# Side-chain swaps in an antibody Fv directed at TFB5

The target was fungal general transcription and DNA repair factor IIH subunit TFB5.

Target sequence: MLTPVDATGVLVQCDPSIKAIINKIDAARNDFIVEDLDDETVLIKETKMAELKERLKEELRDTVKEAEESESD

Starting Fv, numbered sequentially along each chain: VH: QVQLQESGPGLVKPSETLSLTCTVSGFSVTSADLHWVRQAPGKGLEWLGVIDMEGIILYNTPFTSRLTISVDTSKNQFSLKLSSVTAADTAVYYCAREEDSALDHWGQGTLVTVSS VL: EIVLTQSPDFQSVTPKEKVTITCRASQSVGHRLHWYQQKPDQSPKLLIKHATELESGIPSRFSGSGSGTDFTLTINSLEAEDAATYYCQQTISSISTFGQGTKLEIK

Predicted structure:
């Protein structure tokens, strides 16, 4: 059962490949994940949700940018 | 030209599941953050949830136990299911596209009435 | 939860007057506040994003100001077509909220 202090979070649903990227982002300082619930669900600190979304966009954008740079005109 | 169009049954019985689909054109469902918003008759706008381009789904707190948002990329659609409905769920339901944090395109809305 | 409180709830106005609508947030939302116009029986329409940025195609008589907790939507020289309900929305939180709305009518 969640408590209102450090356990308060936003329930995130996503596929397993995105879940793995979230785990990668959290690995350095463990400052995003409140509770890892299952392969498609994770509880994220409410105050960190905006930052997590920005980090996810950067991770996915960097992957797309590398692919585009290999195809030049 | 970006377009969103809600569809689904206009009448739902209490305790059943409200199910709506938003069909989008002019962009791919995977290329924008997509939201559901509703408006009870004579009332204000209520944000329900979002699915983002990365596939992250978030729900407004009162709805976490009853609301499901999903996407069908092959049909270029995303959907809403709201279970265990009551008269309080009677509303116009909108789907909307996010650009730069704001909702820049909205569907025309569809009224769902919950009545015996 | 971030609560947005708009003022006034309702205002009857004369054409060509300046109209000011406020939105106050229960905690700072930075510049992540947006304004929408909803005419009767229509979908909401984005007017202003990020507190001050006029959306493409919106008349220049609309402007927005503020940051943090206090925001203002201004309509300079109101036109009859501006009779509508106006909503603010915050998107600083992952759980977005709207203000309760401000209805403008033409006298």
């Amino acid at each position: 059962m969640l408590t209102p202090v450090d356990a308060t979070g936003v329930l995130v649903q996503c596929d397993p490949s995105i879940k793995a990227i979230i785990n990668k982002i959290d690995a350095a300082r463990n400052d995003f994940i409140v509770e890892d619930l299952d392969d498609e669900t994770v509880l994220i600190k409410e105050t960190k949700m905006a930052e997590l979304k920005e980090r996810l966009k950067e991770e996915l954008r960097d992957t797309v940018k590398e692919a585009e740079e290999s195809e030049s005109d | 030209q970006v377009q969103l169009q809600e569809s689904g049954p206009g009448l739902v019985k209490p305790s059943e599941t409200l199910s709506l689909t938003c069909t989008v054109s002019g962009f791919s469902v995977t290329s924008a953050d997509l939201h559901w918003v509703r408006q009870a008759p004579g009332k204000g706008l209520e944000w329900l949830g979002v699915i983002d381009m990365e596939g992250i789904i978030l729900y407004n707190t009162p709805f976490t136990s009853r609301l499901t948002i999903s996407v069908d990329t092959s049909k270029n659609q995303f959907s809403l299911k709201l279970s265990s409905v009551t008269a309080a769920d009677t509303a116009v339901y909108y789907c909307a596209r996010e650009e730069d944090s704001a909702l820049d395109h909205w569907g025309q809305g569809t009224l769902v009435t919950v009545s015996s | 939860e971030i609560v947005l409180t708009q003022s006034p709830d309702f205002q009857s106005v004369t054409p060509k007057e300046k109209v000011t609508i406020t939105c106050r947030a229960s905690q700072s939302v930075g510049h992540r506040l947006h304004w929408y116009q909803q005419k009767p029986d229509q979908s909401p329409k984005l007017l202003i994003k990020h507190a001050t940025e006029l959306e493409s195609g919106i008349p220049s008589r609309f402007s927005g100001s503020g940051s943090g907790t206090d925001f203002t939507l201004t309509i300079n020289s109101l036109e009859a077509e501006d009779a509508a309900t106006y909503y603010c929305q915050q998107t600083i939180s992952s759980i977005s909220t709207f203000g309760q709305g401000t209805k403008l009518e033409i006298k």

All structures and binding outcomes described here were computed predictions, not measurements.

## Round 1: heavy-chain Ile56Lys

Ile56Lys, in CDR-H2, sharply decreased predicted affinity. The isoleucine had rested against target Val12, Cys14, Ile18 and Leu56, whereas the variant could not be placed reliably. Burying a charge in this hydrophobic patch was probably costly.

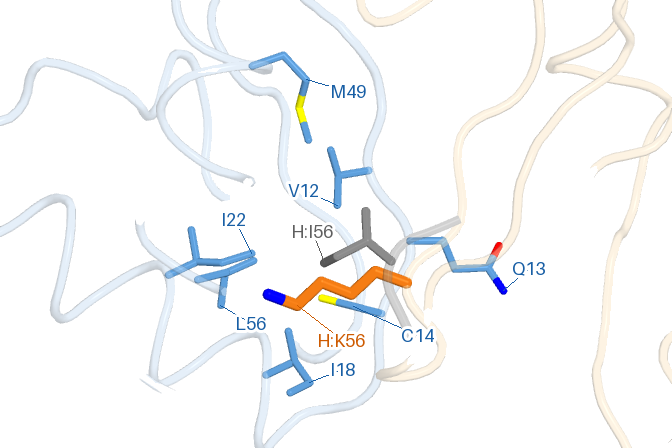
Heavy-chain Ile56Lys overlaid on the incumbent's pose, with the old side chain gray, the new one orange and target residues, including Val12, Cys14, Ile18 and Leu56, blue. Only one of the repeated predictions is pictured each time, with dashes for its possible hydrogen bonds; the text counts only contacts that most of the models share.

## Round 2: heavy-chain Ile57Asn

Predicted affinity held steady with Ile57Asn in CDR-H2, and the swap was not kept. Asparagine preserved both the packing and the backbone-to-backbone hydrogen bond with target Gln13. Heavy-chain Asp52 gained contact with target Lys53, perhaps offsetting the separation of heavy-chain Ile56 from target Cys14 and Ile18.

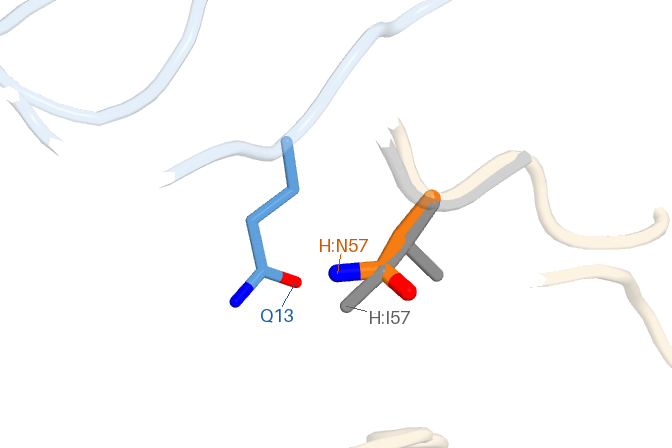
Heavy-chain Ile57Asn beside target Gln13.

## Round 3: light-chain Ser94Ile

With Ser94Ile in CDR-L3, predicted affinity fell. Serine had lain against target Met49, and no dependable binding mode emerged for isoleucine. A larger, nonpolar side chain may have fitted poorly here.

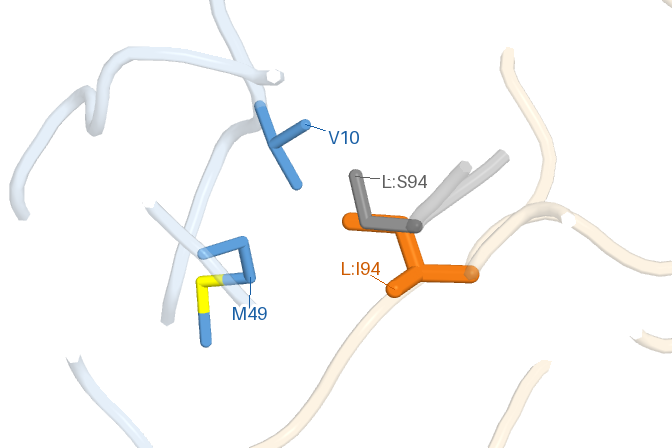
Light-chain Ser94Ile with target Val10 and Met49.

## Round 4: heavy-chain Leu58Asp

Leu58Asp in CDR-H2 caused a large fall in predicted affinity. Leucine had contacted target Val10, Val12 and Met49, while the variant's placement was uncertain. These nonpolar neighbours likely offered a carboxylate nothing in exchange for the water it would shed.

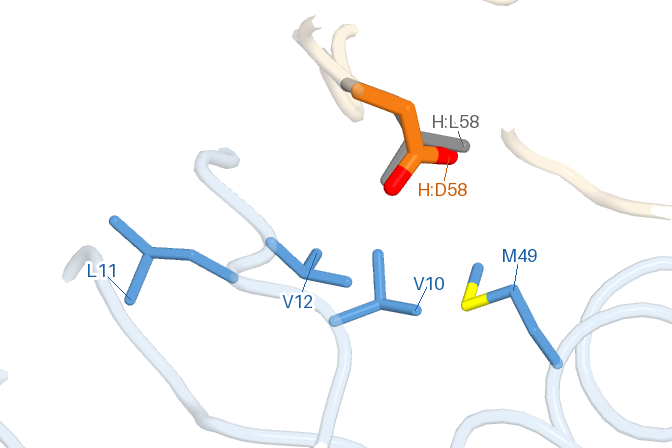
Heavy-chain Leu58Asp overlaid on the incumbent's pose, near target Val10, Val12 and Met49.

## Round 5: heavy-chain Glu54Trp

Predicted affinity decreased with Glu54Trp in CDR-H2. Glutamate had leaned on Leu60 in a target helix. The rigid indole may have been too bulky, although the new complex was too uncertain to show this.

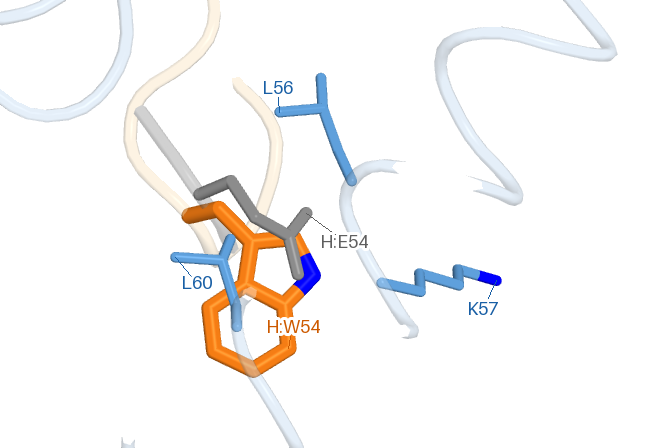
Heavy-chain Glu54Trp with target Leu56, Lys57 and Leu60.

## Round 6: heavy-chain Gly55Ile

Gly55Ile, also in CDR-H2, lowered predicted affinity. Glycine had only grazed target Gln13 and Cys14, and the variant found no reliable orientation. A beta-branched residue might have restricted the loop's backbone.

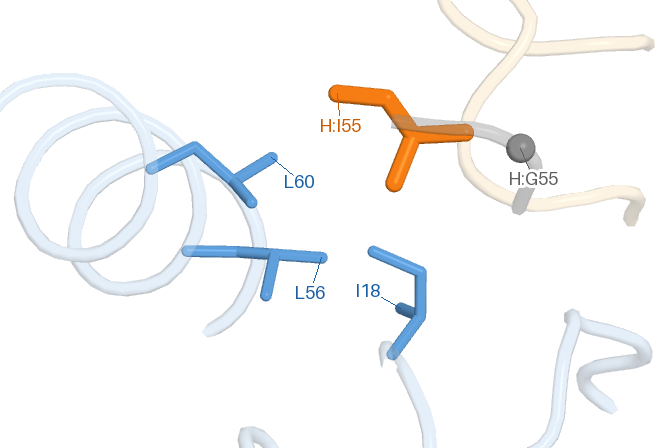
Heavy-chain Gly55Ile with target Ile18, Leu56 and Leu60.

## Round 7: heavy-chain Ile56Tyr

Predicted affinity fell steeply with Ile56Tyr. No trustworthy arrangement replaced the fit of isoleucine against target Val12, Cys14, Ile18 and Leu56. The patch apparently could not accommodate a large ring with a polar tip.

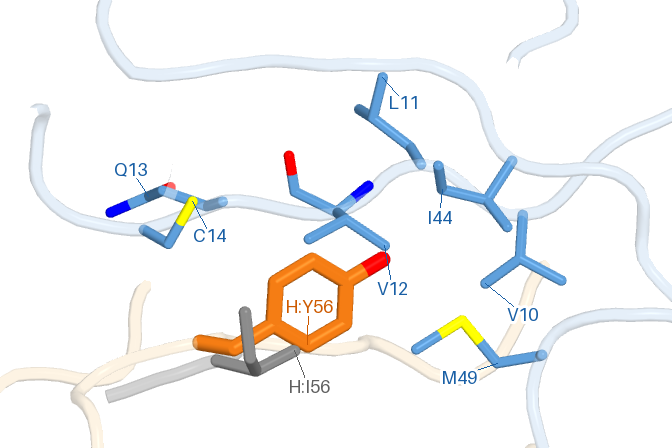
Heavy-chain Ile56Tyr overlaid on the incumbent's pose, near target Val12, Cys14, Ile44 and Met49.

## Round 8: heavy-chain Gly55Phe

Gly55Phe left predicted affinity essentially unchanged and was not adopted. Like glycine, phenylalanine merely brushed target Gln13 and Cys14. Heavy-chain Asp52 gained a salt bridge to target Lys53, and light-chain Ser93 a hydrogen bond to target Glu46, while heavy-chain Ile56 lost contact with target Cys14.

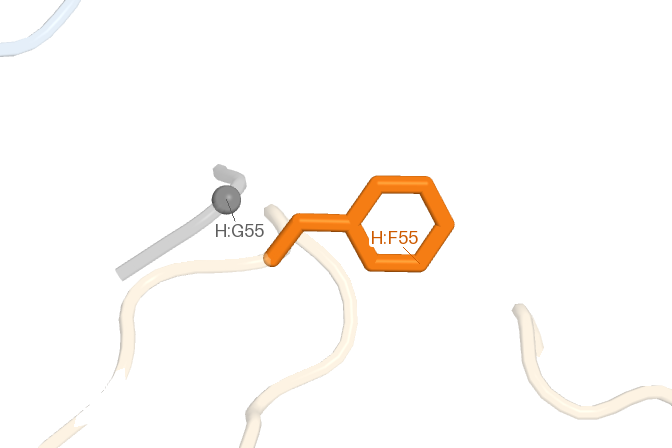
Heavy-chain Gly55Phe, with no target residue near enough to draw.

## Round 9: heavy-chain Gly55Trp

Gly55Trp decreased predicted affinity. Glycine's marginal contacts gave way to a poorly defined complex, so the contacts did not explain why phenylalanine was tolerated and tryptophan was not.

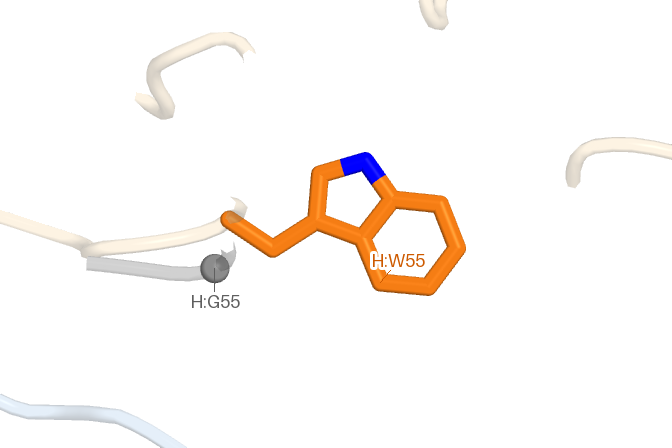
Heavy-chain Gly55Trp, with no target residue in drawing range.

## Round 10: heavy-chain Ile57Thr

A large decrease in predicted affinity followed Ile57Thr. The variant could not be positioned with confidence, although threonine could in principle have kept the backbone bond to target Gln13. Polarity alone was an unlikely cause, since asparagine had been tolerated.

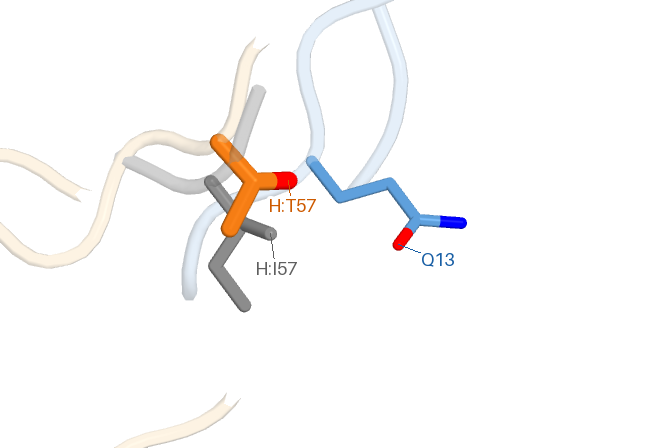
Heavy-chain Ile57Thr beside target Gln13.

## Round 11: heavy-chain Ile56Val

Predicted affinity stayed level with Ile56Val, and the starting design remained the incumbent. The shorter valine only skimmed the hydrophobic patch, while heavy-chain Tyr59 gained contact with target Gln13. Compact aliphatic character seemed to matter more than filling the patch completely.

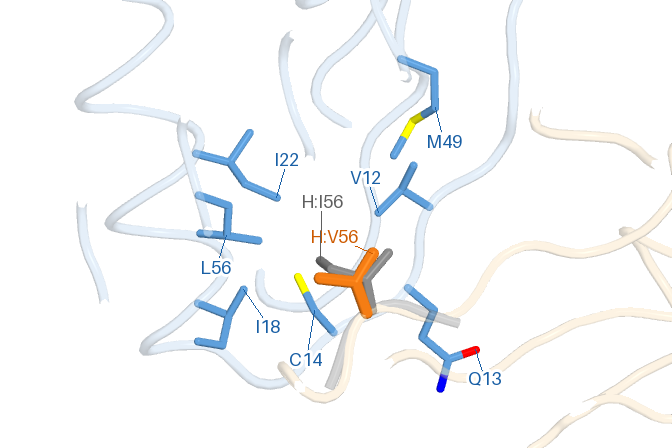
Heavy-chain Ile56Val with target Val12, Cys14, Ile18 and Leu56.

## Round 12: heavy-chain Leu58Ile

With Leu58Ile, predicted affinity rose sharply, and the variant became the incumbent. Isoleucine kept contact with target Val10 but gave up Val12 and Met49. Heavy-chain Tyr59 met target Gln13, light-chain Ser94 shifted from target Met49 to Val10, and heavy-chain Ile56 lost target Cys14 and Ile18. Branching nearer the backbone may have seated CDR-H2 better along the target strand, though the contacts alone did not explain so large a gain.

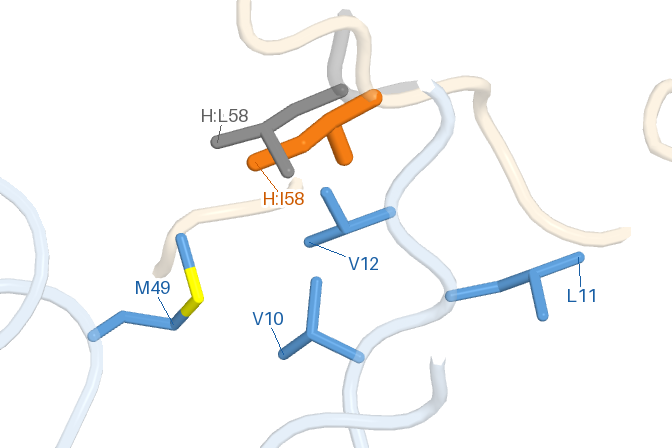
Heavy-chain Leu58Ile with target Val10, Leu11, Val12 and Met49.

## Round 13: light-chain Ser94Ala

Ser94Ala sent predicted affinity far below that of the new incumbent. Serine had touched target Val10 and made a backbone hydrogen bond to target Glu46, whereas alanine contacted only target Met49. Heavy-chain Ile58 and light-chain Ile95 gained target Met49 and Val10, respectively, but heavy-chain Glu54 and Ile56 lost target Leu56 and Val12. Serine may therefore have helped position both chains.

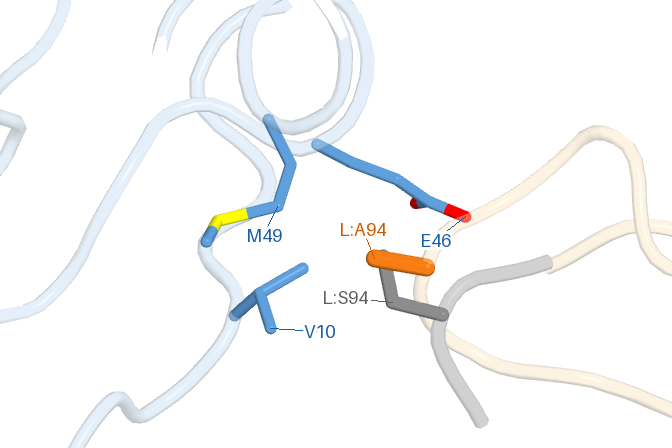
Light-chain Ser94Ala with target Val10, Glu46 and Met49.

## Round 14: heavy-chain Ile57Asn

Repeated in the heavy-chain Ile58 background, Ile57Asn decreased predicted affinity. Asparagine retained the contacts with target Gln13 and added a hydrogen bond, but heavy-chain Tyr59 no longer lay against that residue. The starting design had lacked this tyrosine contact, which may explain why the same swap was neutral earlier.

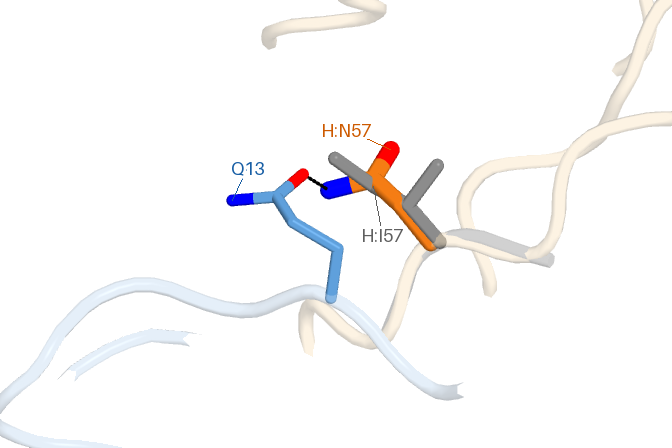
Heavy-chain Ile57Asn next to target Gln13.

## Round 15: heavy-chain Asp33Val

Predicted affinity fell heavily with Asp33Val in CDR-H1. Aspartate had formed a salt bridge with target Lys53, while valine made no persistent contact. Light-chain Ile95 gained target Val10, but heavy-chain Glu54 lost target Leu56 and Lys57, and heavy-chain Ile56 lost target Val12. The charge pair had probably steadied the neighbouring packing.

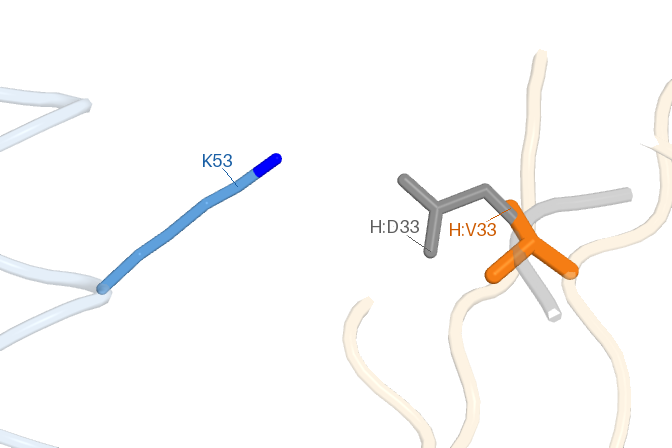
Heavy-chain Asp33Val with target Lys53.

## Round 16: heavy-chain Glu54Leu

Glu54Leu increased predicted affinity and was carried forward. Glutamate had contacted target Leu56, Lys57 and Leu60, and leucine instead settled against target Lys53, Leu56 and Lys57. Despite the lysines' charge, their hydrocarbon stems and the adjacent leucine apparently suited a medium-sized aliphatic side chain better than an acid or a bulky indole.

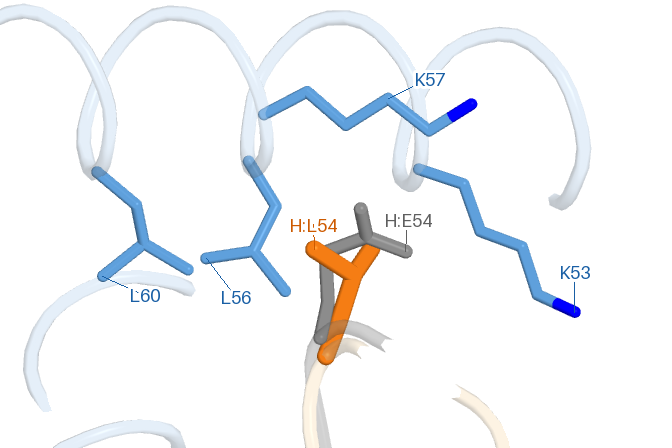
Heavy-chain Glu54Leu with target Lys53, Leu56, Lys57 and Leu60.

## Round 17: light-chain Ser93Gln

Predicted affinity rose with Ser93Gln in CDR-L3, and the swap joined the incumbent. Both side chains made only glancing contact with target Glu46. The benefit may have been indirect, as light-chain Ser94 gained another hydrogen bond to target Glu46 and heavy-chain Ile56 reached target Lys53.

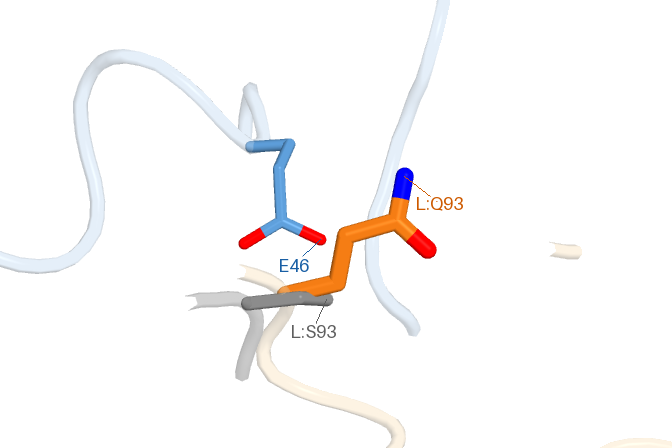
Light-chain Ser93Gln near target Glu46.

## Round 18: light-chain Gln93His

Gln93His made no appreciable difference to predicted affinity, so glutamine stayed. Histidine rested against target Glu46, which glutamine had scarcely reached, but the closer contact brought no evident benefit.

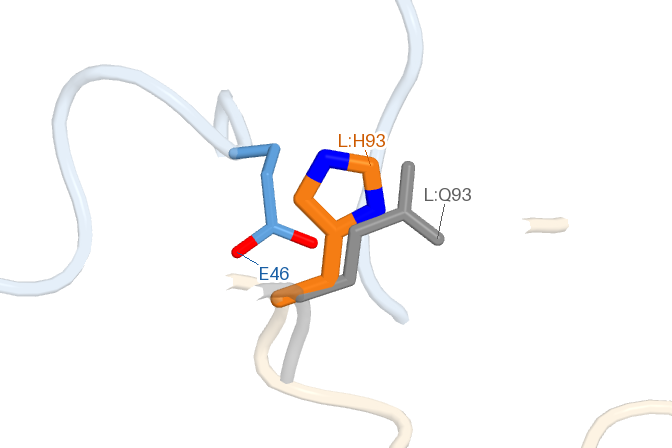
Light-chain Gln93His near target Glu46.

## Final design and target preferences

The best design combined heavy-chain Glu54Leu/Leu58Ile with light-chain Ser93Gln. Its interface was confidently modelled, and its predicted affinity was far above that of the starting Fv.

Final sequence: VH: QVQLQESGPGLVKPSETLSLTCTVSGFSVTSADLHWVRQAPGKGLEWLGVIDMLGIIIYNTPFTSRLTISVDTSKNQFSLKLSSVTAADTAVYYCAREEDSALDHWGQGTLVTVSS VL: EIVLTQSPDFQSVTPKEKVTITCRASQSVGHRLHWYQQKPDQSPKLLIKHATELESGIPSRFSGSGSGTDFTLTINSLEAEDAATYYCQQTIQSISTFGQGTKLEIK

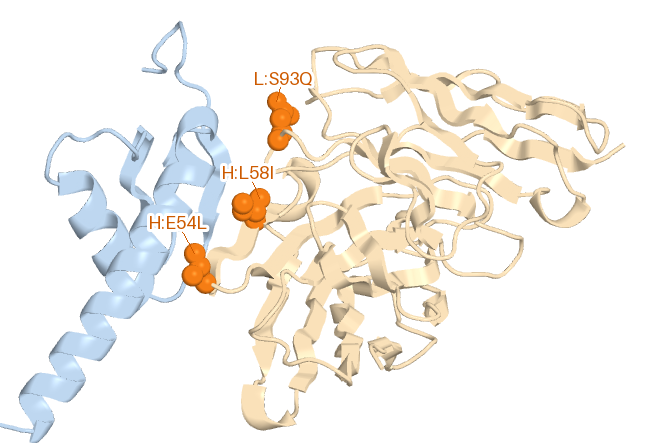
The final complex, with the target pale blue, the binder pale orange and the side chains that differ from the start as orange spheres.

The predictions favored an interface carried by aliphatic CDR-H2 side chains. Heavy-chain Leu54 lay on the target helix at Lys53, Leu56 and Lys57, and heavy-chain Ile56 bridged that helix and target Val12. Along the target strand, heavy-chain Ile58 met Val10, heavy-chain Ile57 paired its backbone with Gln13, heavy-chain Tyr59 packed and hydrogen-bonded with Gln13, and heavy-chain framework residue Thr64 touched Leu11.

Around this core, they favored an acid near target Lys53. Heavy-chain Asp33 was costly to replace, although heavy-chain Asp52 supplied the salt bridge in the final model. On the light chain, they preferred a small, polar Ser94 facing target Val10 and Glu46, with glutamine or histidine at position 93.

The predictions disfavored lysine or tyrosine at heavy-chain position 56, aspartate at 58, tryptophan at 54 or 55, isoleucine at 55 and threonine at 57, as well as asparagine at 57 once Ile58 was present. Both nonpolar replacements of light-chain Ser94 also lowered predicted affinity.